# Editing a minibinder against an Auchenorrhyncha glutaredoxin-like protein

The starting design was a helical minibinder of 90 residues, modelled against a glutaredoxin-like protein from Auchenorrhyncha.

Starting design: SDEEEEDKIDHIVQYWSYLLGNISYEIAEKIAENIKKNGIDPKKIQKILKEIRKLESAEEKKKKLKKLFKMVGMDMSDEEIEKMYKAKNQ

Target: MEEKPKGLPRLKLYTKDPCPLCDELKEQLAPYQDRLQIVPVDITAPENSQYRKLYRYEIPVVFLEDRFVCKHRLDVSALERRLSQLEALQ

Predicted complex (target, then binder):
């Protein structure tokens, strides 16, 4: 009988293990779990070699619905602005 | 191993990029190259970066980052540091 809201915005987090800064950003995203679908993308995985080249020094890197939001650290203002726009269309 | 050393250097450059906020990939690569080429102890750099993060003054952070650039063989001007410390931290 449980229904989840359709169309929670997808947030891609480009990351790896170990990555302490990525872990910090994940912790900052914890309050957003009911507003976002958080999708980690491991840049060291063989299928992600193109992202490893792009993001090696940039991680953590955040995209919301395939649009860039921030890199290195969480930009809460940018995230909230983009997320509020998406939620208004729901 | 060589792989473990590369991971340590990568983390250092990621953390350096985190502190500055607007670093080019070219400068990030040069930092990594200079640490490796000059045989600089990554643990020493990591300690300094952690100390810089704890500072509350942007001016003190920039001053210490300039010294850290010099330590790895990069002579950055005040203007160059200011440009790198601009968009994400303000």
């Amino acid at each position: 009988m449980e229904e989840k809201p359709k169309g929670l915005p997808r947030l891609k987090l480009y990351t790896k293990d170990p990555c302490p800064l990525c872990d910090e950003l994940k912790e900052q995203l914890a309050p957003y779990q009911d507003r976002l679908q958080i999708v980690p993308v491991d840049i060291t995985a063989p299928e992600n070699s193109q992202y490893r080249k792009l993001y090696r020094y940039e991680i953590p890197v955040v995209f919301l619905e395939d649009r860039f939001v921030c890199k290195h650290r969480l930009d809460v203002s940018a995230l909230e602005r983009r997320l509020s726009q998406l939620e208004a269309l729901q | 191993s060589d792989e473990e050393e590369e991971d340590k250097i990568d983390h250092i450059v990621q953390y350096w990029s985190y502190l500055l906020g607007n670093i080019s990939y070219e400068i990030a690569e040069k930092i990594a190259e200079n640490i490796k080429k000059n045989g600089i102890d990554p643990k020493k750099i990591q300690k300094i970066l952690k100390e810089i993060r704890k500072l509350e003054s942007a001016e003190e952070k920039k001053k210490k980052l300039k010294k850290l650039f010099k330590m790895v063989g990069m002579d950055m001007s005040d203007e160059e540091i200011e440009k790198m410390y601009k968009a994400k931290n303000q």

The binder's first helix supplied most of the interface. Its Glu6 and Asp10 paired with target Arg56, Gln14 hydrogen-bonded to that residue's backbone, and His11, Tyr15 and Tyr18 lay along target Pro20, Leu21, His72 and Arg73. Binder Val13, Tyr25 and Ala28 gathered around target Tyr57, while binder Arg53 and Asn89 reached target Glu24 and Arg73, respectively.

All structures and effects described here were computed, and none was confirmed by experiment. Throughout, edited residues belong to the binder and their contact partners to the target.

## Trial 1: D10E, A28K

Asp10 had formed a salt bridge with target Arg56, and Ala28 had rested on Tyr57. Predicted affinity decreased, so the starting sequence remained the working design. Glu10 paired with Lys16 and Arg56, and Lys28 with Glu58, though close to the positive Lys71. Binder Tyr15 and Tyr18 both left target Leu21, a loss of nonpolar packing that may have outweighed the new charge pairs.

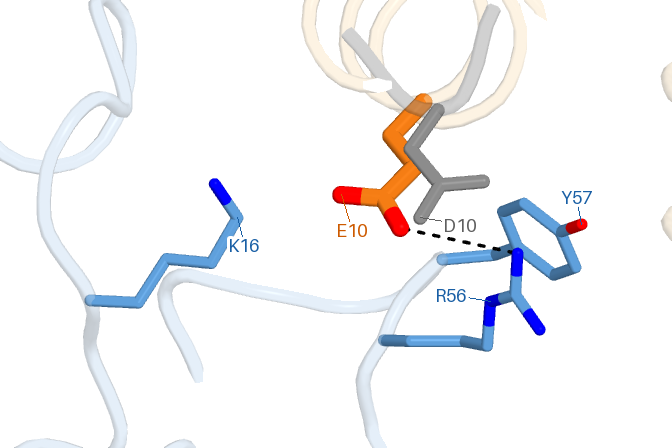
D10E beside target Lys16, Arg56 and Tyr57, with the old side chain gray, the new one orange and target residues blue. In every panel, a dashed line is a polar contact in that particular model; some don't hold up in repeat predictions, and the text doesn't count them.

## Trial 2: Y15M, Y18F

Both tyrosines had packed against target Leu21, and Tyr18 also against His72 and Arg73. The variant was predicted to bind far worse and was dropped. Met15 found no stable partner, Phe18 kept only His72 and Arg73, and binder Arg53 lost its salt bridge. Uncovering the hydrophobic Leu21 was a plausible cost.

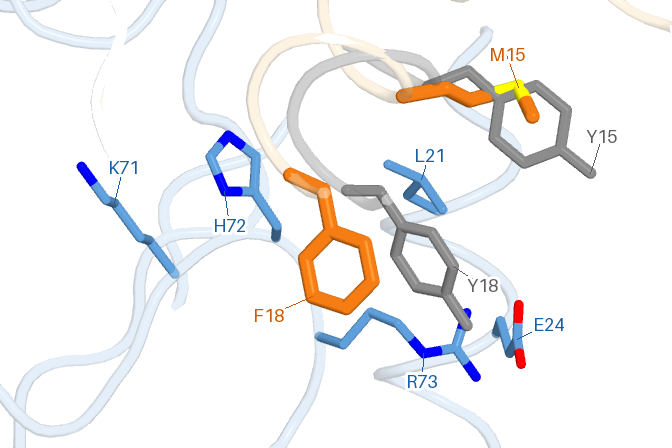
Y15M and Y18F with target Leu21, Glu24, His72 and Arg73.

## Trial 3: E29V, R53K, K88R, N89D

Glu29 had grazed target Tyr57, Arg53 had paired with Glu24, and Asn89 had hydrogen-bonded to Arg73; Lys88 had no regular partner. The set was computed to be highly unfavorable and was discarded. No reliable binding geometry emerged, leaving the cause unresolved.

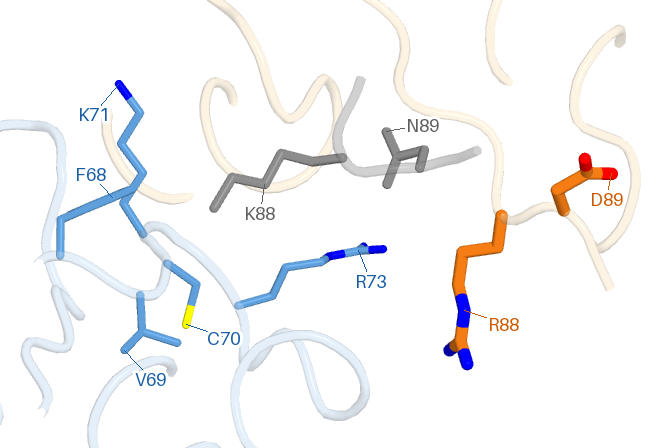
K88R and N89D, overlaid on the earlier pose, near target Cys70, Lys71 and Arg73.

## Trial 4: E6L, H11N, K88P

Glu6 had paired with target Arg56, His11 had lain against Pro20, and Lys88 had made no lasting contact. Predicted affinity increased, and this became the working design. Asn11 hydrogen-bonded to Lys16, while Leu6 and Pro88 only brushed Arg56 and Arg73. The backbones of binder Leu19 and Lys86 gained hydrogen bonds to target Arg73. These polar contacts may have more than repaid the lost salt bridge.

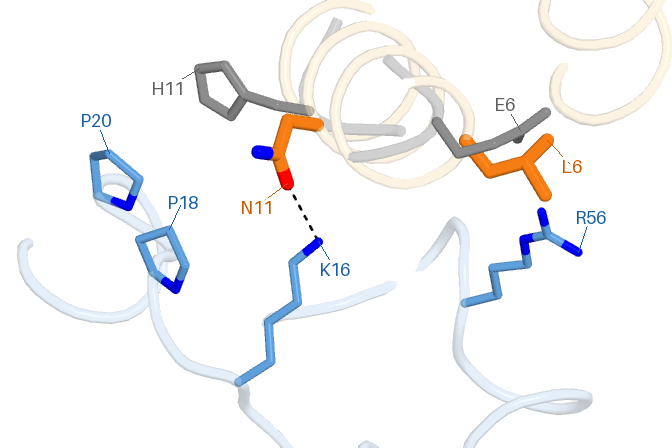
H11N and E6L with target Lys16, Pro18, Pro20 and Arg56.

## Trial 5: L6A, D10V, V13R, E29R

Leu6 had skimmed target Arg56, Asp10 had paired with it, and Val13 and Glu29 had packed against Tyr57. The result was expected to be a much weaker binder and was set aside. It could not be placed with confidence. Removing two acids and adding two arginines near the positive Arg56 may have caused repulsion.

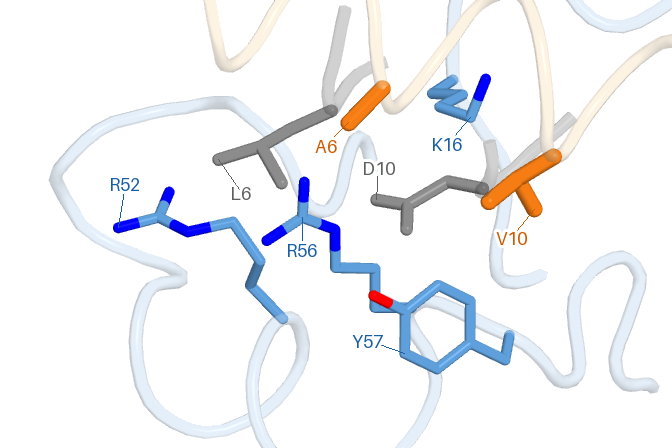
D10V and L6A near target Lys16, Arg52, Arg56 and Tyr57.

## Trial 6: S17G, A28K

Ser17 had sat against target His72, and Ala28 against Tyr57. The pair was computed to be favorable and was carried forward. Lys28 lay along Tyr57, formed a salt bridge with Glu58 and hydrogen-bonded to His72, despite the nearby Lys71. Gly17 hardly met His72, but binder Tyr18 regained it. Since A28K had also appeared in trial 1, its value probably depended on context, perhaps on room left by glycine.

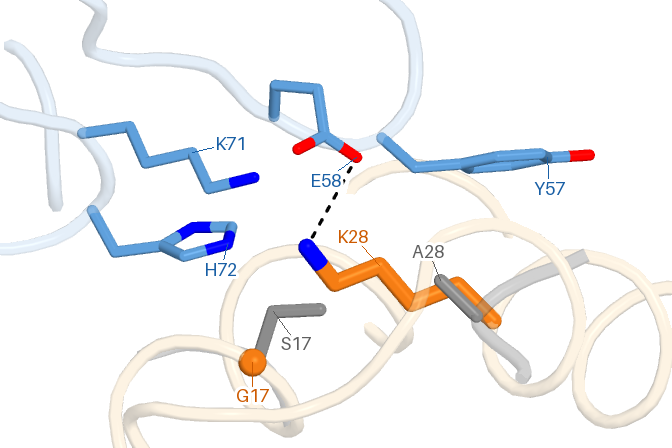
A28K and S17G with target Tyr57, Glu58, Lys71 and His72.

## Trial 7: K28V, E29N, R53W, A87T

Lys28 and Arg53 had formed salt bridges with target Glu58 and Glu24, Glu29 had rested on Tyr57, and Ala87 had grazed Arg73. Predicted affinity decreased sharply, and the edits were abandoned. The complex was too uncertain to read, but neither valine nor tryptophan could have replaced those charge pairs.

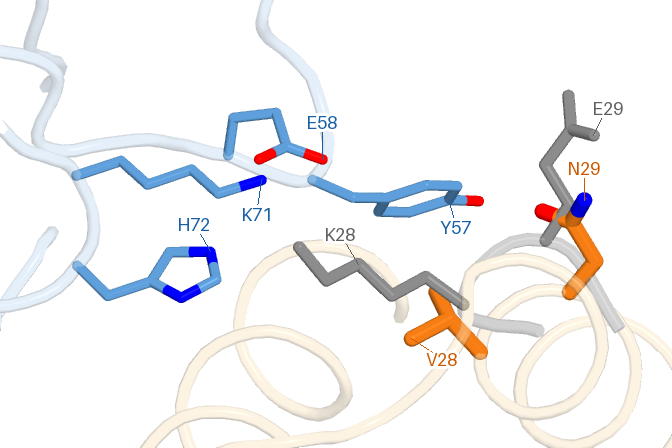
K28V and E29N near target Tyr57, Glu58, Lys71 and His72.

## Trial 8: Y18L, Y25L

Tyr18 had covered target Leu21, His72 and Arg73. Tyr25 had packed against Tyr57 and Glu58 and hydrogen-bonded to the backbone of target Lys53. The double leucine variant was predicted to bind much worse and was not kept. It had no dependable pose; leucine may have been too small to replace the broad rings.

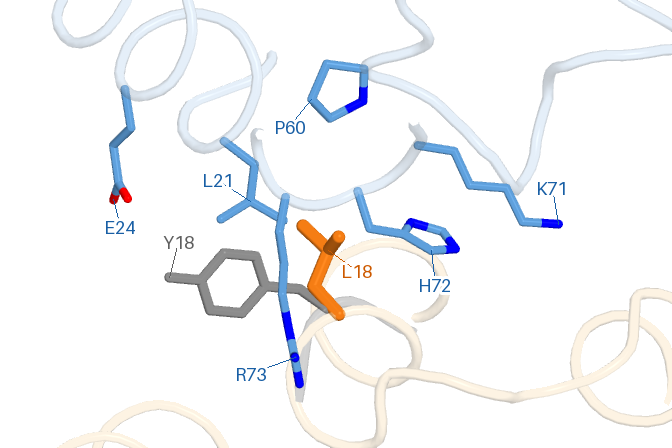
Y18L, superposed on the earlier pose, with target Leu21, Lys71, His72 and Arg73.

## Trial 9: P88Y

Pro88, in the fifth helix, had made only glancing contact with target Arg73. This single edit was expected to give a stronger binder and entered the working design. Tyr88 packed against Arg73 and hydrogen-bonded to it, and the backbone of binder Gln14 gained a bond to target His72. An aromatic ring offers arginine a flat face, which likely helped.

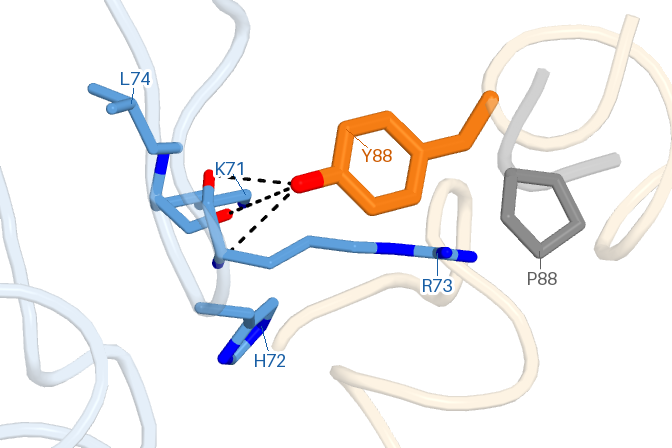
P88Y, with the old binder overlaid on the new pose, beside target Lys71, His72, Arg73 and Leu74.

## Trial 10: V13I, E29Q, A32L, Y88F

Val13, Glu29 and Ala32 had surrounded target Tyr57, and Tyr88 had engaged Arg73. Together the edits were computed to be strongly unfavorable, and none was retained. Ile13 and Leu32 still met Tyr57, but Gln29 scarcely did, and binder Tyr25 left target Glu58. Phe88 kept the packing without the hydrogen bond. Crowding around Tyr57 was a possible cause, though the contacts changed little for so large an effect.

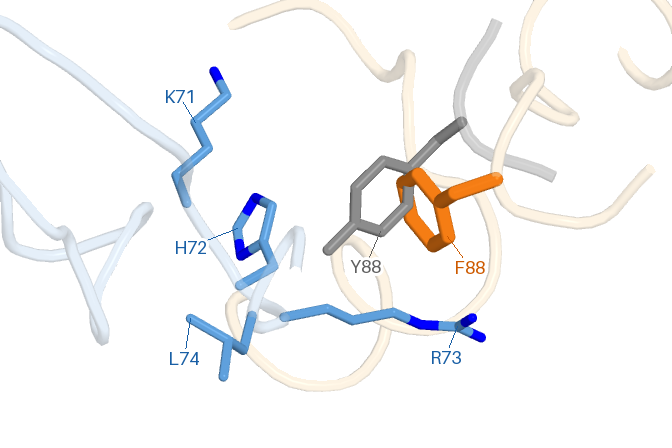
Y88F with target Lys71, His72, Arg73 and Leu74.

## Trial 11: Y25V, E29H, Y88H

Tyr25 had contacted target Lys53, Tyr57 and Glu58, Glu29 had touched Tyr57, and Tyr88 had bonded to Arg73. Predicted affinity was essentially unchanged, and the working design stood. His29 lay against Tyr57, while Val25 and His88 kept only marginal contacts. Neither tyrosine therefore seemed indispensable, unless His29 compensated, which made Y18L the likelier liability in trial 8.

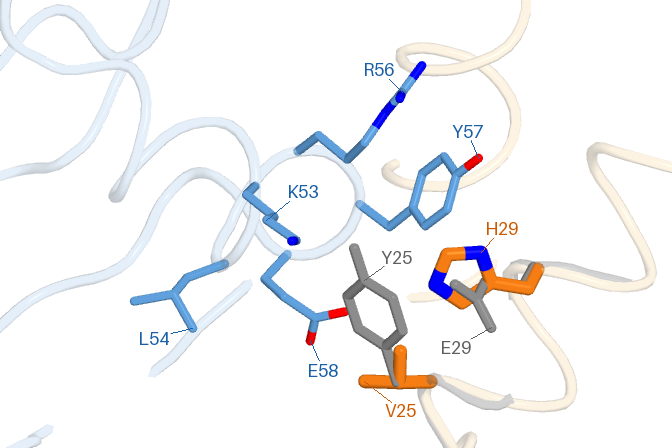
Y25V and E29H with target Lys53, Arg56, Tyr57 and Glu58.

## Trial 12: D7K, N11D, G17Y, K28I

Asp7 and Asn11 had both engaged target Lys16, Gly17 had lain just beside His72, and Lys28 had paired with Glu58. The variant was expected to be a far weaker binder and was dropped. Its placement was uncertain. Like charges at Lys16, bulk beside His72 and the loss of the Glu58 pairing were all candidate causes.

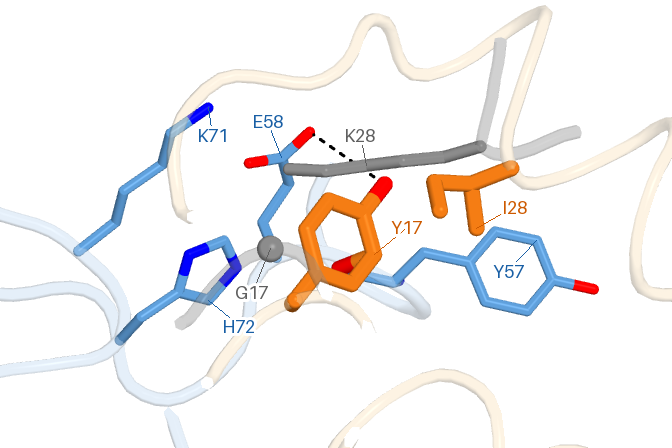
G17Y and K28I near target Tyr57, Glu58, Lys71 and His72.

## Trial 13: Q14N

Gln14 had packed against target Tyr57 and Ile59 and hydrogen-bonded to Arg56 and His72. The edit was computed to be neutral and was not adopted. Asn14 added bonds to the backbones of Glu58 and Ile59, but binder Tyr88 lost its bond to target Arg73. Gains and losses may have cancelled.

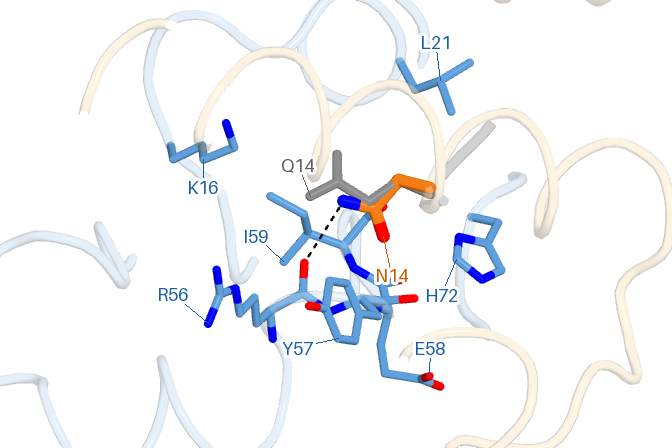
Q14N among target Arg56, Tyr57, Glu58, Ile59 and His72.

## Trial 14: Q14N, I45L

The same Gln14 edit was paired with one at Ile45, a third-helix residue without a stable target contact. The variant was predicted to bind about equally well, so the working design stayed. Asn14 repeated its backbone bonds and Leu45 remained off the interface, suggesting that both swaps were simply tolerated.

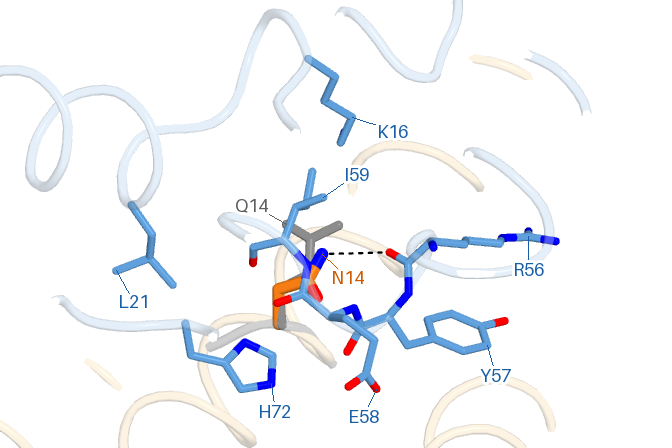
Q14N with target Lys16, Leu21, Arg56, Glu58 and Ile59.

## Trial 15: N11H, G17S, Y88K

Asn11 had bonded to target Lys16, Gly17 had grazed His72, and Tyr88 had lain against Arg73. Predicted affinity decreased steeply, and the set was discarded. His11 and Ser17 resumed contact with Pro20 and His72, while Lys88 hardly reached Arg73. Binder Asp7, Asp10 and Gln14 each lost a contact. Undoing parts of all three earlier gains together probably loosened the interface.

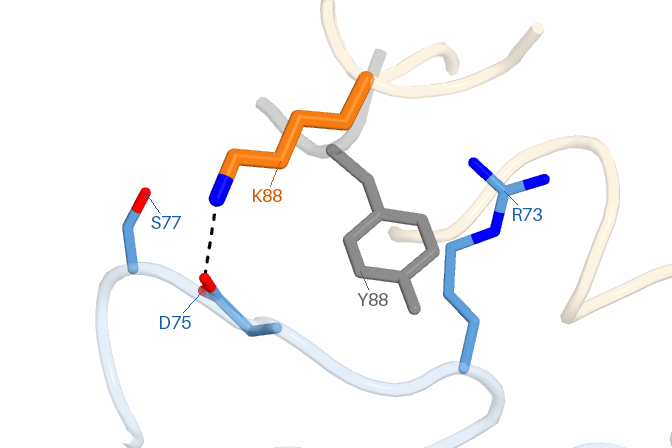
Y88K, with the old binder superposed on the new pose, near target Arg73, Asp75 and Ser77.

## Trial 16: D10E, R53A

Asp10 had paired with target Arg56 and touched Tyr57, and Arg53 had paired with Glu24. This combination was predicted to bind worse and was not kept. Glu10 switched its salt bridge to Lys16, and Ala53 lost hold of the target. Giving up both original charge pairs likely cost more than the new one returned.

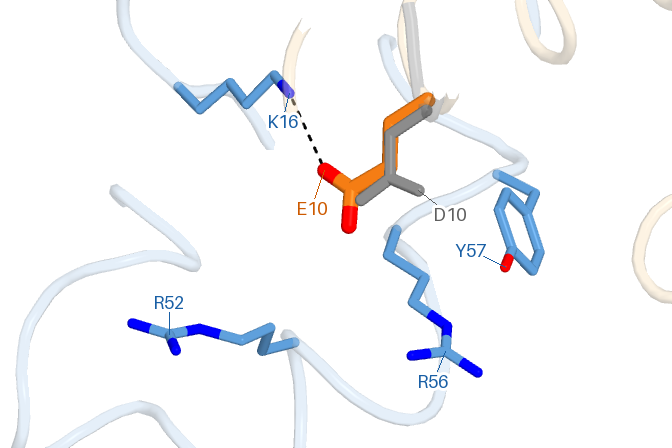
D10E with target Lys16, Arg52, Arg56 and Tyr57.

## Trial 17: D7S, N11M, Y15H

Asp7 and Asn11 had held target Lys16, and Tyr15 had packed against Leu21. The computed effect was negligible, leaving the working design in place. Ser7 and His15 kept only faint contacts, while Met11 spread over Pro18 and Pro20. Nonpolar packing on the prolines may have offset the lost interactions.

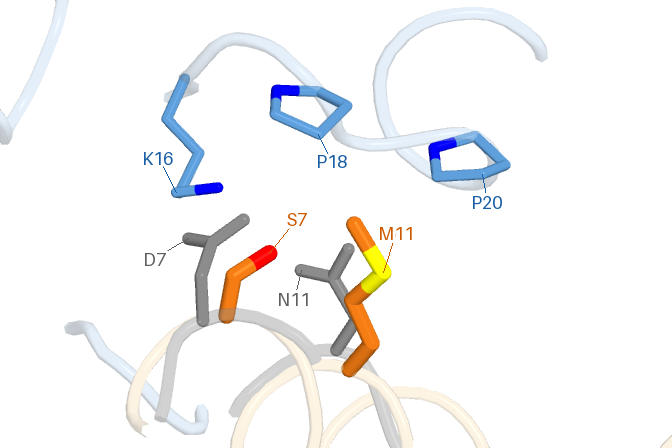
N11M and D7S with target Lys16, Pro18 and Pro20.

## Trial 18: L6E, D7S, E29K, E51D

Asp7 had paired with target Lys16 and Glu29 had rested on Tyr57; Leu6 and Glu51 had no steady partners. The variant was predicted to bind better and became the working design. Glu6 restored the salt bridge with Arg56, Ser7 hydrogen-bonded to Lys16, Lys29 stayed on Tyr57, and Asp51 remained unengaged. Binder Asn11 also reached the backbone of target Pro18. The richer polar network plausibly helped, although no edit was isolated.

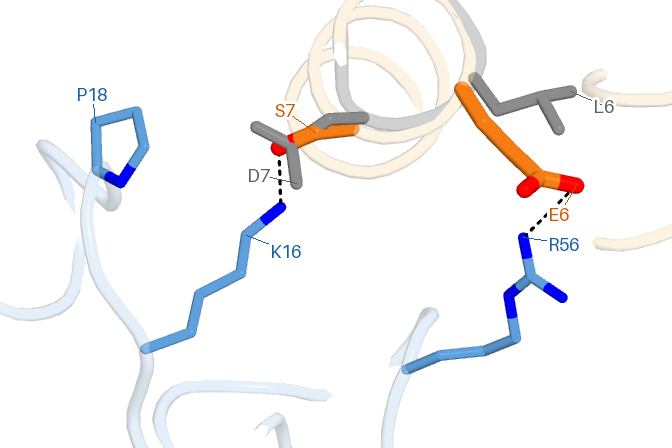
D7S and L6E with target Lys16, Pro18 and Arg56.

## Trial 19: D10E, N11T, Y15R, L19M

Asp10 had contacted target Arg56 and Tyr57, Asn11 had bonded to Lys16 and Pro18, Tyr15 had met Leu21, and Leu19 had brushed Arg73. Predicted affinity held about level, and the edits were not adopted. Glu10 paired with Lys16, Arg52 and Arg56, Thr11 moved onto Pro20, Arg15 stayed against Leu21, and Met19 disengaged. The extra salt bridges may merely have balanced the lost hydrogen bonds.

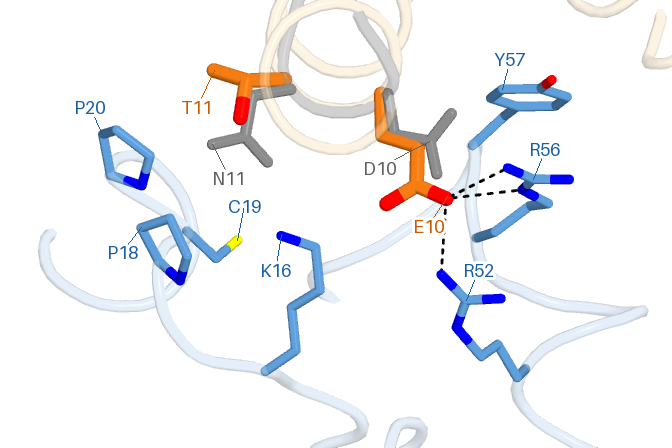
D10E and N11T with target Lys16, Pro18, Pro20, Arg52 and Arg56.

## The final design and the target's preferences

The best design came from trial 18 and carried D7S, H11N, S17G, A28K, E29K, E51D and K88Y relative to the start. It had a confidently modelled interface and was predicted to bind far better than the starting design.

Final design: SDEEEESKIDNIVQYWGYLLGNISYEIKKKIAENIKKNGIDPKKIQKILKDIRKLESAEEKKKKLKKLFKMVGMDMSDEEIEKMYKAYNQ

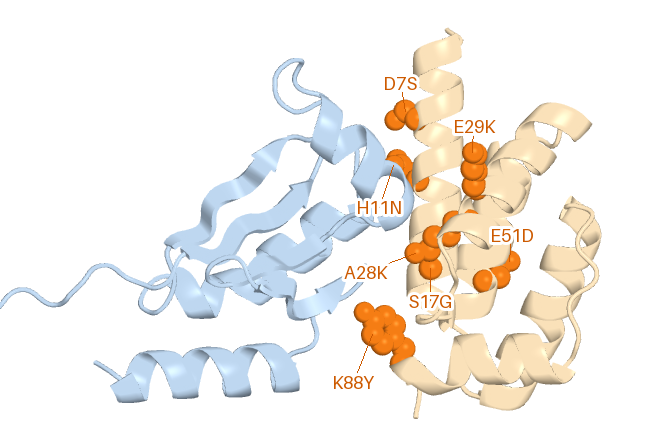
The final complex, with the target pale blue, the binder pale orange and side chains differing from the start as orange spheres.

The predictions favored a first helix offering acids at positions 6 and 10 to target Arg56, hydrogen-bonding groups at 7 and 11 to Lys16, an amide at 14 to the backbone around Arg56, and Tyr18 to Leu21, His72 and Arg73. They also favored Gly17 together with Lys28 near target His72 and Glu58, binder Arg53 opposite Glu24, and tyrosine at 88 against Arg73. Binder positions 11, 15, 25 and 29 accepted some variety.

The changes to avoid, mostly inferred from combined edits, were replacing binder Tyr18 or Arg53, enlarging Gly17, making position 28 a branched hydrophobe, and adding bulk at 13 and 32 around target Tyr57. Lysine or arginine at binder positions 7, 13 or 88, near the target's positive residues, also appeared only in designs predicted to bind worse than the later working designs.